# Nanobody Sequence Changes Against a Zn-Ribbon OB-Fold Protein

The target was a Zn-ribbon domain-containing OB-fold protein from a Nitrososphaerota archaeon, possibly a single domain of it.

Target sequence: MTIKERLTSLRDARTWEDKIPFHYEYTAGEAGERFLRGLIDGKILGARCENCQLTYLPPKMYCTNCFREIASFRDLGLKGRIAALTEAYVDFAGERVEKPYLIAFVTFADAKGGIIQRVTGSKPRIGSRVVARLKPRERRTGAITDILSFVVER

Starting nanobody, numbered sequentially along the chain: QVQLVESGGGLVQPGGSLRLSCAASGSSGIFHTMGWYRQAPGEQRESVASMGRFGRPYYADSVKGRFTISRDNAKNTVALQMNSLKPEDTAVYYCHAELSIFIFEFDYWGQGTQVTVSS

Structure prediction before any mutation:
Amino acid sequence: MTIKERLTSLRDARTWEDKIPFHYEYTAGEAGERFLRGLIDGKILGARCENCQLTYLPPKMYCTNCFREIASFRDLGLKGRIAALTEAYVDFAGERVEKPYLIAFVTFADAKGGIIQRVTGSKPRIGSRVVARLKPRERRTGAITDILSFVVER
Amino acid sequence: QVQLVESGGGLVQPGGSLRLSCAASGSSGIFHTMGWYRQAPGEQRESVASMGRFGRPYYADSVKGRFTISRDNAKNTVALQMNSLKPEDTAVYYCHAELSIFIFEFDYWGQGTQVTVSS
Repeated sequence: MTIKERLTSLRDARTWEDKIPFHYEYTAGEAGERFLRGLIDGKILGARCENCQLTYLPPKMYCTNCFREIASFRDLGLKGRIAALTEAYVDFAGERVEKPYLIAFVTFADAKGGIIQRVTGSKPRIGSRVVARLKPRERRTGAITDILSFVVER
Repeated sequence: QVQLVESGGGLVQPGGSLRLSCAASGSSGIFHTMGWYRQAPGEQRESVASMGRFGRPYYADSVKGRFTISRDNAKNTVALQMNSLKPEDTAVYYCHAELSIFIFEFDYWGQGTQVTVSS
């Protein structure tokens, strides 16, 4: 079975892909770079429009309410909630994984949007409180994968 | 398909210098980590130095102060300037790169280049 045949099979059964934003890019523009640099420092940064008092995650360059350029950022902390949850059975190359894993859309208090990442821990469900588990400081490089997973709080 | 090609290895006397270079091809994105590992005969492959896309370097304690890593994100290249070389630096040096796509990480390895420090 080739990778192409594997990917074709994934396309036929990819309901979970339809629930995850396909163009969720954390590296777009200076706001995306600021977000990734924040991960090195152990922070999840949101872009704060001071005019509208709205905070966006991932950070945006412009406020979608007033259209002003956003120059302020806020540390949202590492605690969030599962707003959407799905089970994945394949890796990026379309190969079936030995053990299925959970992917969640995690939202944060006082921010619009959220982060898509693996979730682990006891009985994850929509509404569960979670805490970001990061790579050790010396292994962080400014990538979304600096967040290893969100872990359910007990 | 990602390929990593090393160059710059060779034979040098103790106290000498070499500059390793690695060029990456076949990626549409910026590698979040590029760096160097080495393996001496009969030993485990060990990390030597690495650098993230934002320029933060890491060095193994055994090479700190003697080796300098640099990278050019636009060219997808990483280089290792090795000064004050010692016989214990003798090894095959492997270029290593990590790519993060969505929530997945991928590791890529070069074929290796021999560095020999001997009289």

All structures and outcomes were computed, not measured, with each swap's effect inferred from the predicted interface.

## 1. R56K and S100N

In the binder's CDR2, Arg56 lay against target Ile40, near the like-charged target Arg137. In CDR3, Ser100 hydrogen-bonded to target Thr145. Swapping them for lysine and asparagine was predicted to be damaging. The variant could not be placed reliably, so its contacts offered no explanation, and the starting design remained the current lead.

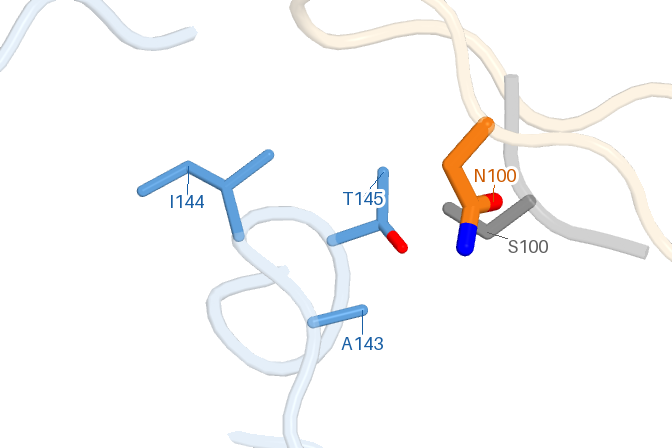
S100N beside target Ala143, Ile144 and Thr145, with the old side chain gray, the new one orange and target residues blue. Here and below, any dashes link polar atoms that lie close in one sampled model; the discussion ignores those that don't recur across predictions.

## 2. F54Y and F102I

Binder Phe54, in CDR2, nestled among target Gly142 and the helical Glu33, Leu36 and Arg37. Phe102, in CDR3, met Ile116 on a target strand. The pair of swaps was predicted to be damaging and was dropped. No dependable binding arrangement emerged, though an added hydroxyl at 54 or a lost ring at 102 could have disturbed these largely nonpolar contacts.

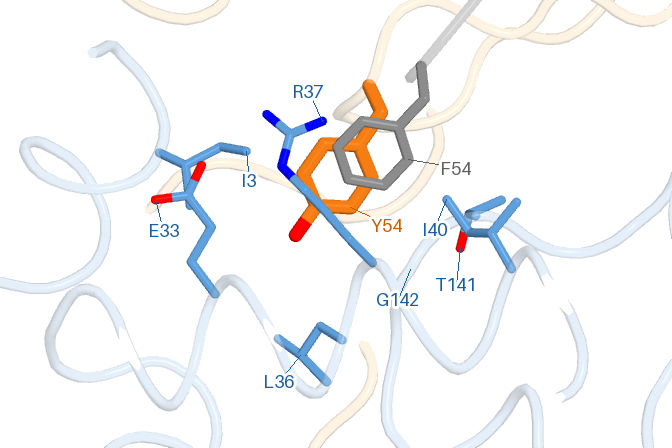
F54Y with target Glu33, Leu36, Arg37 and Gly142.

## 3. F54R and R56Q

This step changed two CDR2 residues: Phe54, resting on the target helix, and Arg56, beside target Ile40. The prediction was again for a damaging effect, and the current lead stayed. The variant's position was uncertain. Arginine at 54 may have been ill suited to a site bordered by hydrophobic Leu36 and positive Arg37 of the target.

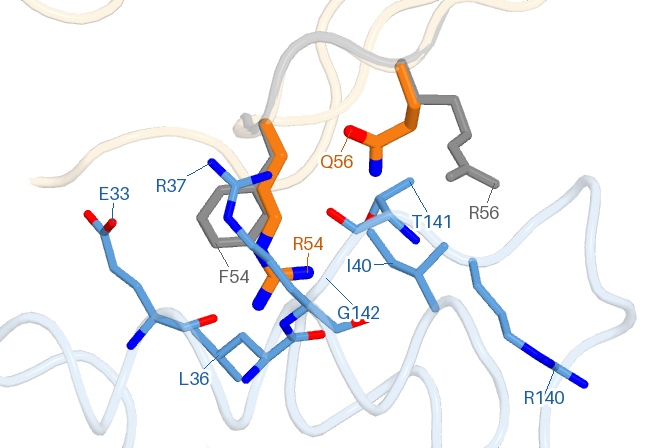
F54R and R56Q, laid onto the earlier design's pose, near target Glu33, Leu36, Arg37 and Ile40.

## 4. F104V and F106H

Both CDR3 phenylalanines touched Phe92 in a target loop, and Phe104 also reached target Asp91 and Tyr101. Replacing them was predicted to be damaging, and neither swap was kept. With no trustworthy model of the complex, reduced hydrophobic cover for target Phe92 was only a possible cause.

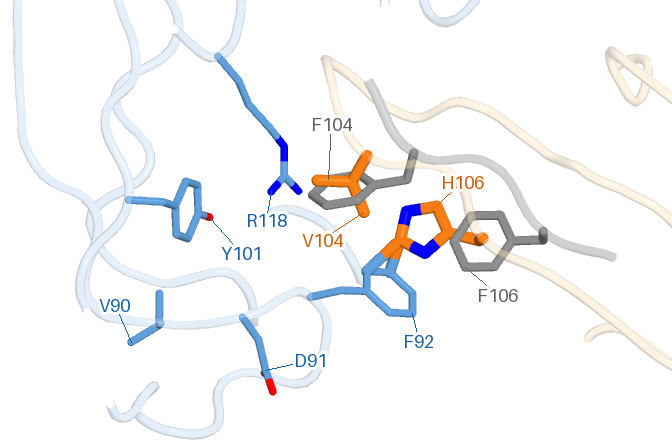
F104V and F106H near target Asp91, Phe92 and Tyr101.

## 5. I103K and F104T

Binder Ile103 lay against the target's strand residues Ile103, Gln117 and Arg118, forming a backbone hydrogen bond with the last. Binder Phe104 covered target Asp91, Phe92 and Tyr101. The two polar replacements were predicted to be tolerated, with no clear gain, so the current lead was unchanged.

The binder, however, sat differently. Lys103 met target Tyr101, while Thr104 touched target Thr145 and Leu148 and hydrogen-bonded to the latter's backbone. The result therefore did not show that polar residues suited the original sites.

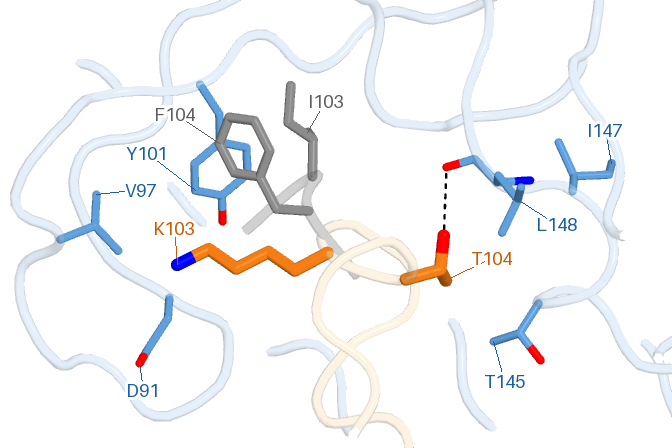
I103K and F104T, with the old binder laid onto the new pose, near target Tyr101, Thr145 and Leu148.

## 6. G52I and E105D

Gly52 in CDR2 only grazed target Thr141. Glu105 in CDR3 formed a salt bridge with target Lys135 and a hydrogen bond with target Thr145. Together the swaps were predicted to be strongly advantageous, and the variant became the current lead.

Ile52 now rested against target Thr141, and the shorter Asp105 retained both polar interactions. Binder His32 gained a hydrogen bond to target Thr141, Arg53 a salt bridge to target Glu33, and Arg56 a hydrogen bond to the backbone of target Arg140. Arg56 also left the vicinity of target Arg137, while binder Phe104 lost touch with target Asp91. Filling the space beside the threonine may have seated CDR2 better, although neither swap was tested alone.

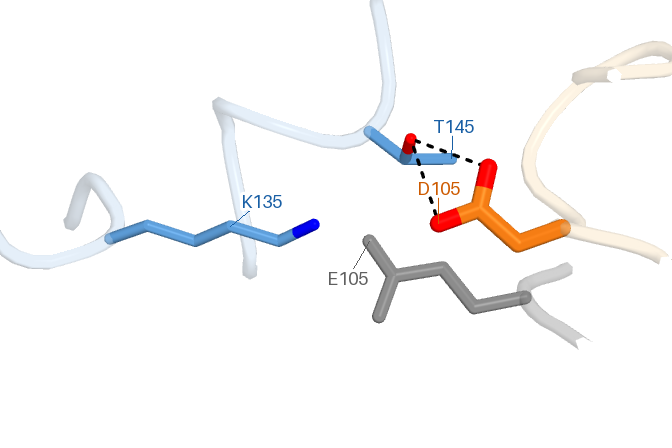
E105D with target Lys135 and Thr145.

## 7. S27D and R53N

Ser27 in CDR1 had no consistent contact with the target, whereas Arg53 in CDR2 paired with target Glu33. This step was predicted to be severely damaging and was discarded. The binder could no longer be positioned with confidence. Neutral asparagine cannot form a salt bridge, which was a plausible cause, though the added charge at 27 may have contributed.

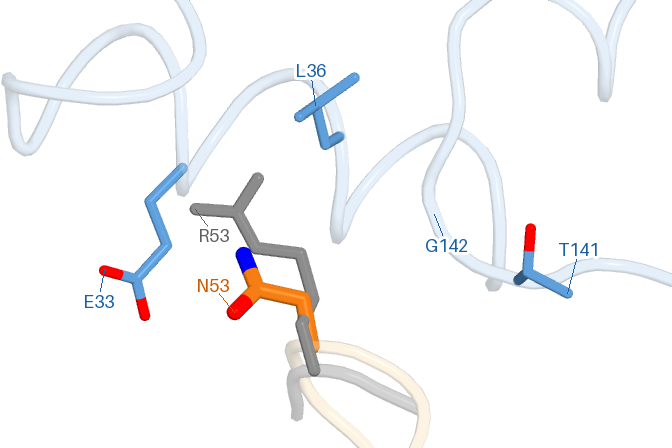
R53N near target Glu33, Leu36, Thr141 and Gly142.

## 8. Y58K and F106V

Tyr58 in CDR2 made no lasting contact with the target, and Phe106 in CDR3 leaned on target Phe92. The combination was predicted to be advantageous, and both swaps entered the current lead. Lys58 hydrogen-bonded to the backbone of target Glu138, Val106 still met target Phe92, and binder Phe102 additionally reached target Ile20. The new hydrogen bond may have helped, or the smaller valine may have let CDR3 settle more closely.

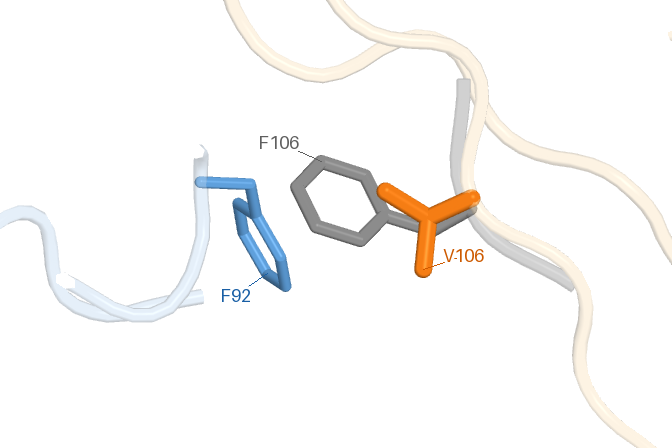
F106V beside target Phe92.

## 9. F54L and S100E

Binder Phe54 spanned target Glu33, Leu36, Arg37 and Gly142, while Ser100 by now only brushed target Ala143, Ile144 and Thr145. The swaps were predicted to be highly damaging and were not retained.

Leu54 kept only target Arg37 and Gly142, and binder Phe102 lost target Ile20. Glu100 touched target Ile144 and hydrogen-bonded to its backbone, and binder Ile103 reached target Ile116, but these gains evidently did not compensate. Leucine probably covered the helix less well than the flat ring, and glutamate may have crowded its site.

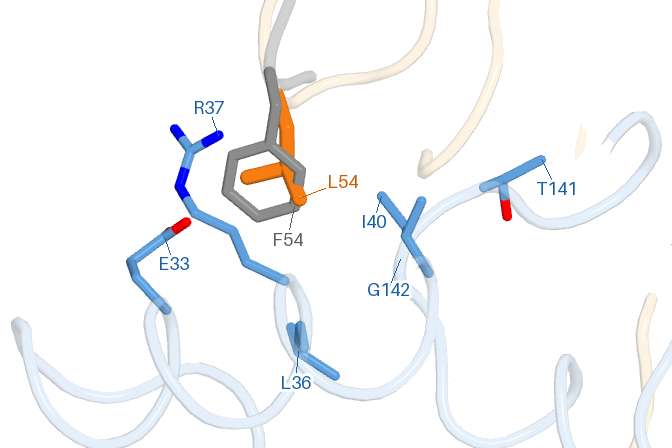
F54L with target Glu33, Leu36, Arg37 and Gly142.

## 10. I52N and V106F

Binder Ile52 sat against target Thr141 and Val106 against target Phe92. Introducing asparagine at 52 and restoring phenylalanine at 106 was predicted to be very damaging, so the current lead stood. Asn52 only skimmed target Ile40 and Thr141, while Phe106 still met target Phe92. Lost nonpolar contact at 52 was the likelier cause, but the bulkier residue at 106 could have shared responsibility.

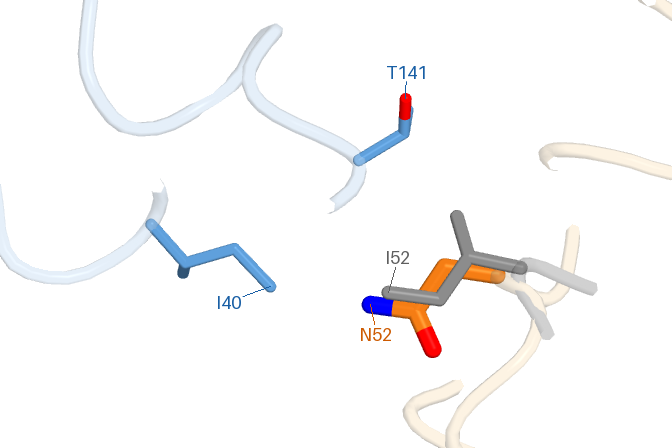
I52N near target Ile40 and Thr141.

## 11. I103L and Y108D

In CDR3, binder Ile103 contacted the target's Ile103, Gln117 and Arg118, and Tyr108 had no regular partner on the target. A damaging effect was predicted, and both swaps were set aside. Leu103 no longer lay against target Arg118, binder Phe102 lost target Ile20, and Asp108 made no stable contact. In this pose, isoleucine's branching near the backbone may have fitted the strands better.

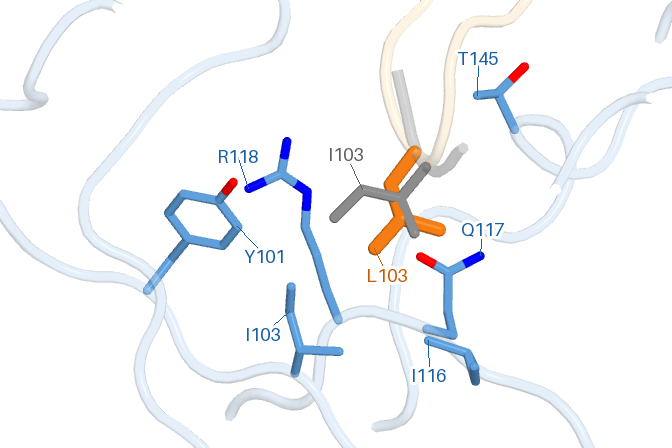
I103L with the target's Ile103, Gln117 and Arg118.

## 12. R56G and V106I

Binder Arg56 made only glancing contact with target Ile40, and Val106 touched target Phe92. This pair was predicted to be damaging and was not carried forward. Gly56 had no persistent contact, Ile106 still met target Phe92, and binder Ile103 gained target Ile116. These small differences did not explain the outcome, although glycine may have loosened CDR2.

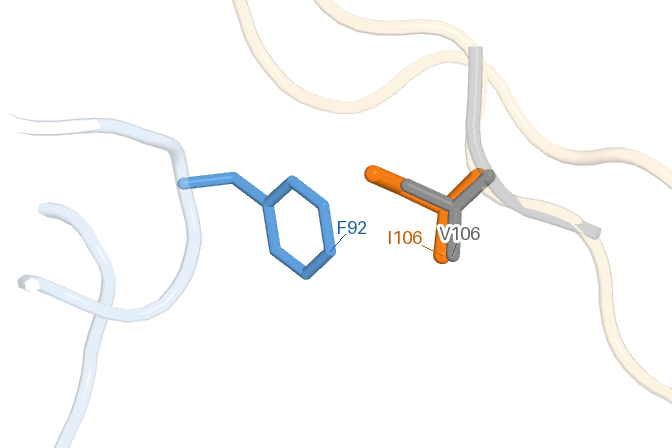
V106I beside target Phe92.

## 13. F31P, H32N and S100A

In CDR1, Phe31 did not consistently reach the target, while His32 touched target Thr141 and Ala143 and hydrogen-bonded to the threonine. Ser100 in CDR3 lightly contacted target Ala143, Ile144 and Thr145. The three swaps were predicted to be advantageous and together defined the new current lead.

Pro31 likewise made no regular contact, and Asn32 preserved the hydrogen bond and the contact with target Ala143. Ala100 settled against target Thr145, binder Ile103 gained target Tyr101, and binder Phe104 gained target Arg118. Smaller side chains may have allowed a closer approach, and proline may have stiffened CDR1, but their contributions were not separated.

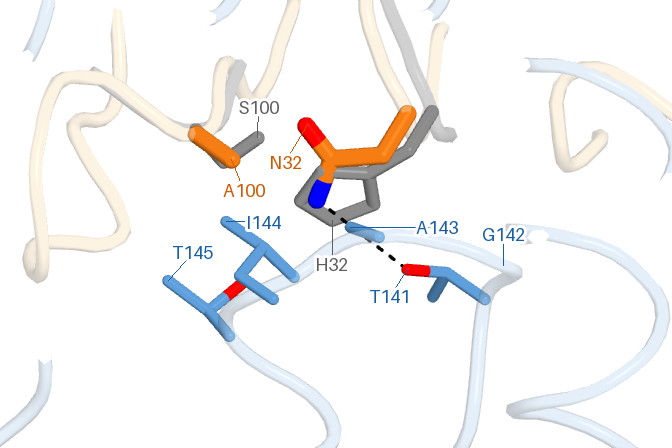
H32N and S100A near target Thr141, Ala143 and Thr145.

## 14. I52L and F102L

Binder Ile52 rested on target Thr141, and Phe102 filled a hydrophobic site formed by the target's Ile20, Ile103 and Ile116. Leucine at both positions was predicted to be damaging, leaving the current lead in place.

Leu52 maintained its contact, but Leu102 merely grazed target Ile144 and Thr145. Target Arg118 lost both its backbone hydrogen bond with binder Ile103 and its contact with binder Phe104, although binder Arg53 gained a hydrogen bond to the backbone of target Gly142. The ring at 102 had probably anchored the neighboring CDR3 residues.

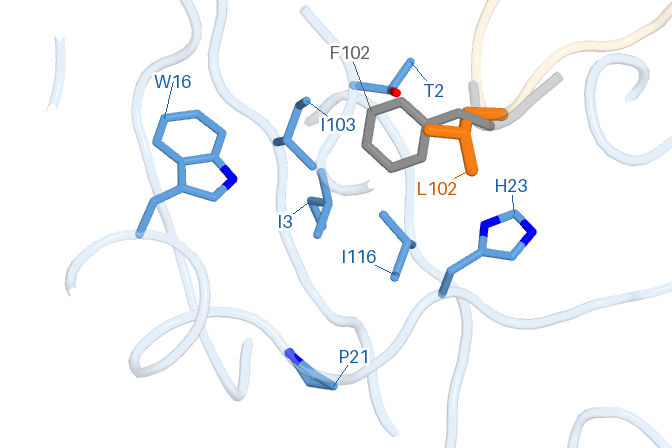
F102L near target Pro21, Ile103 and Ile116.

## 15. I101R and D105E

Binder Ile101 lay against target Phe92, and Asp105 engaged target Lys135 and Thr145. The swaps were predicted to be damaging and were dropped. Glu105 kept the salt bridge and hydrogen bond, but Arg101 left target Phe92 and approached the positive target Lys4. Binder Ala100 also lost target Thr145, and binder Ile103 lost target Tyr101. Trading a hydrophobic contact for charge repulsion was the likelier cause, though the longer acid may have mattered.

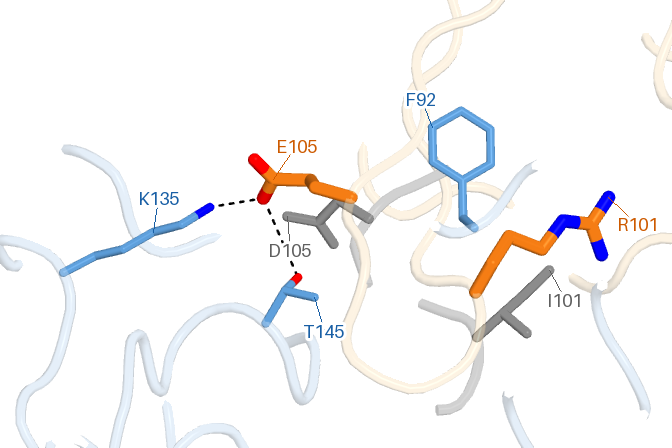
I101R and D105E with target Phe92, Lys135 and Thr145.

## What the predictions favored

The best design came from step 13 and carried F31P, H32N, G52I, Y58K, S100A, E105D and F106V. Its interface was modelled with confidence, and it was predicted to be far better than the start.

Final sequence: QVQLVESGGGLVQPGGSLRLSCAASGSSGIPNTMGWYRQAPGEQRESVASMIRFGRPKYADSVKGRFTISRDNAKNTVALQMNSLKPEDTAVYYCHAELAIFIFDVDYWGQGTQVTVSS

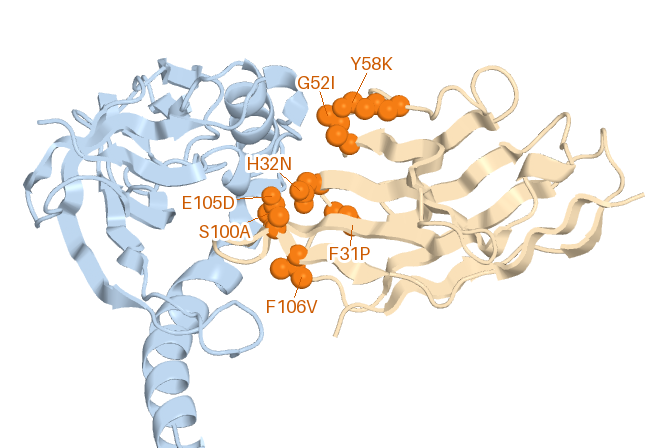
The whole final complex, with the target pale blue, the binder pale orange and side chains that differ from the start as orange spheres.

Because swaps came in groups, preferences at single positions remained inferences. The predictions favored a hydrophobic CDR3, with Phe102 among the target's Ile20, Ile103 and Ile116, binder Ile103 along the strand at target Gln117 and Arg118, and Ile101, Phe104 and a compact Val106 around target Phe92. Beside target Thr145, they favored a small residue at 100 and an acid at 105 that also paired with target Lys135.

In CDR1 and CDR2, they favored a hydrogen-bonding residue at 32 and isoleucine at 52 against target Thr141, arginine at 53 opposite target Glu33, and phenylalanine at 54 on the helix. Lys58 and Pro31 accompanied gains but had no clear role in the final interface.

Changes to avoid, on these predictions, included replacing the rings at 54 or 102, removing arginine at 53 or 56, enlarging 100, making 52 polar, and placing a positive charge at 101 near target Lys4.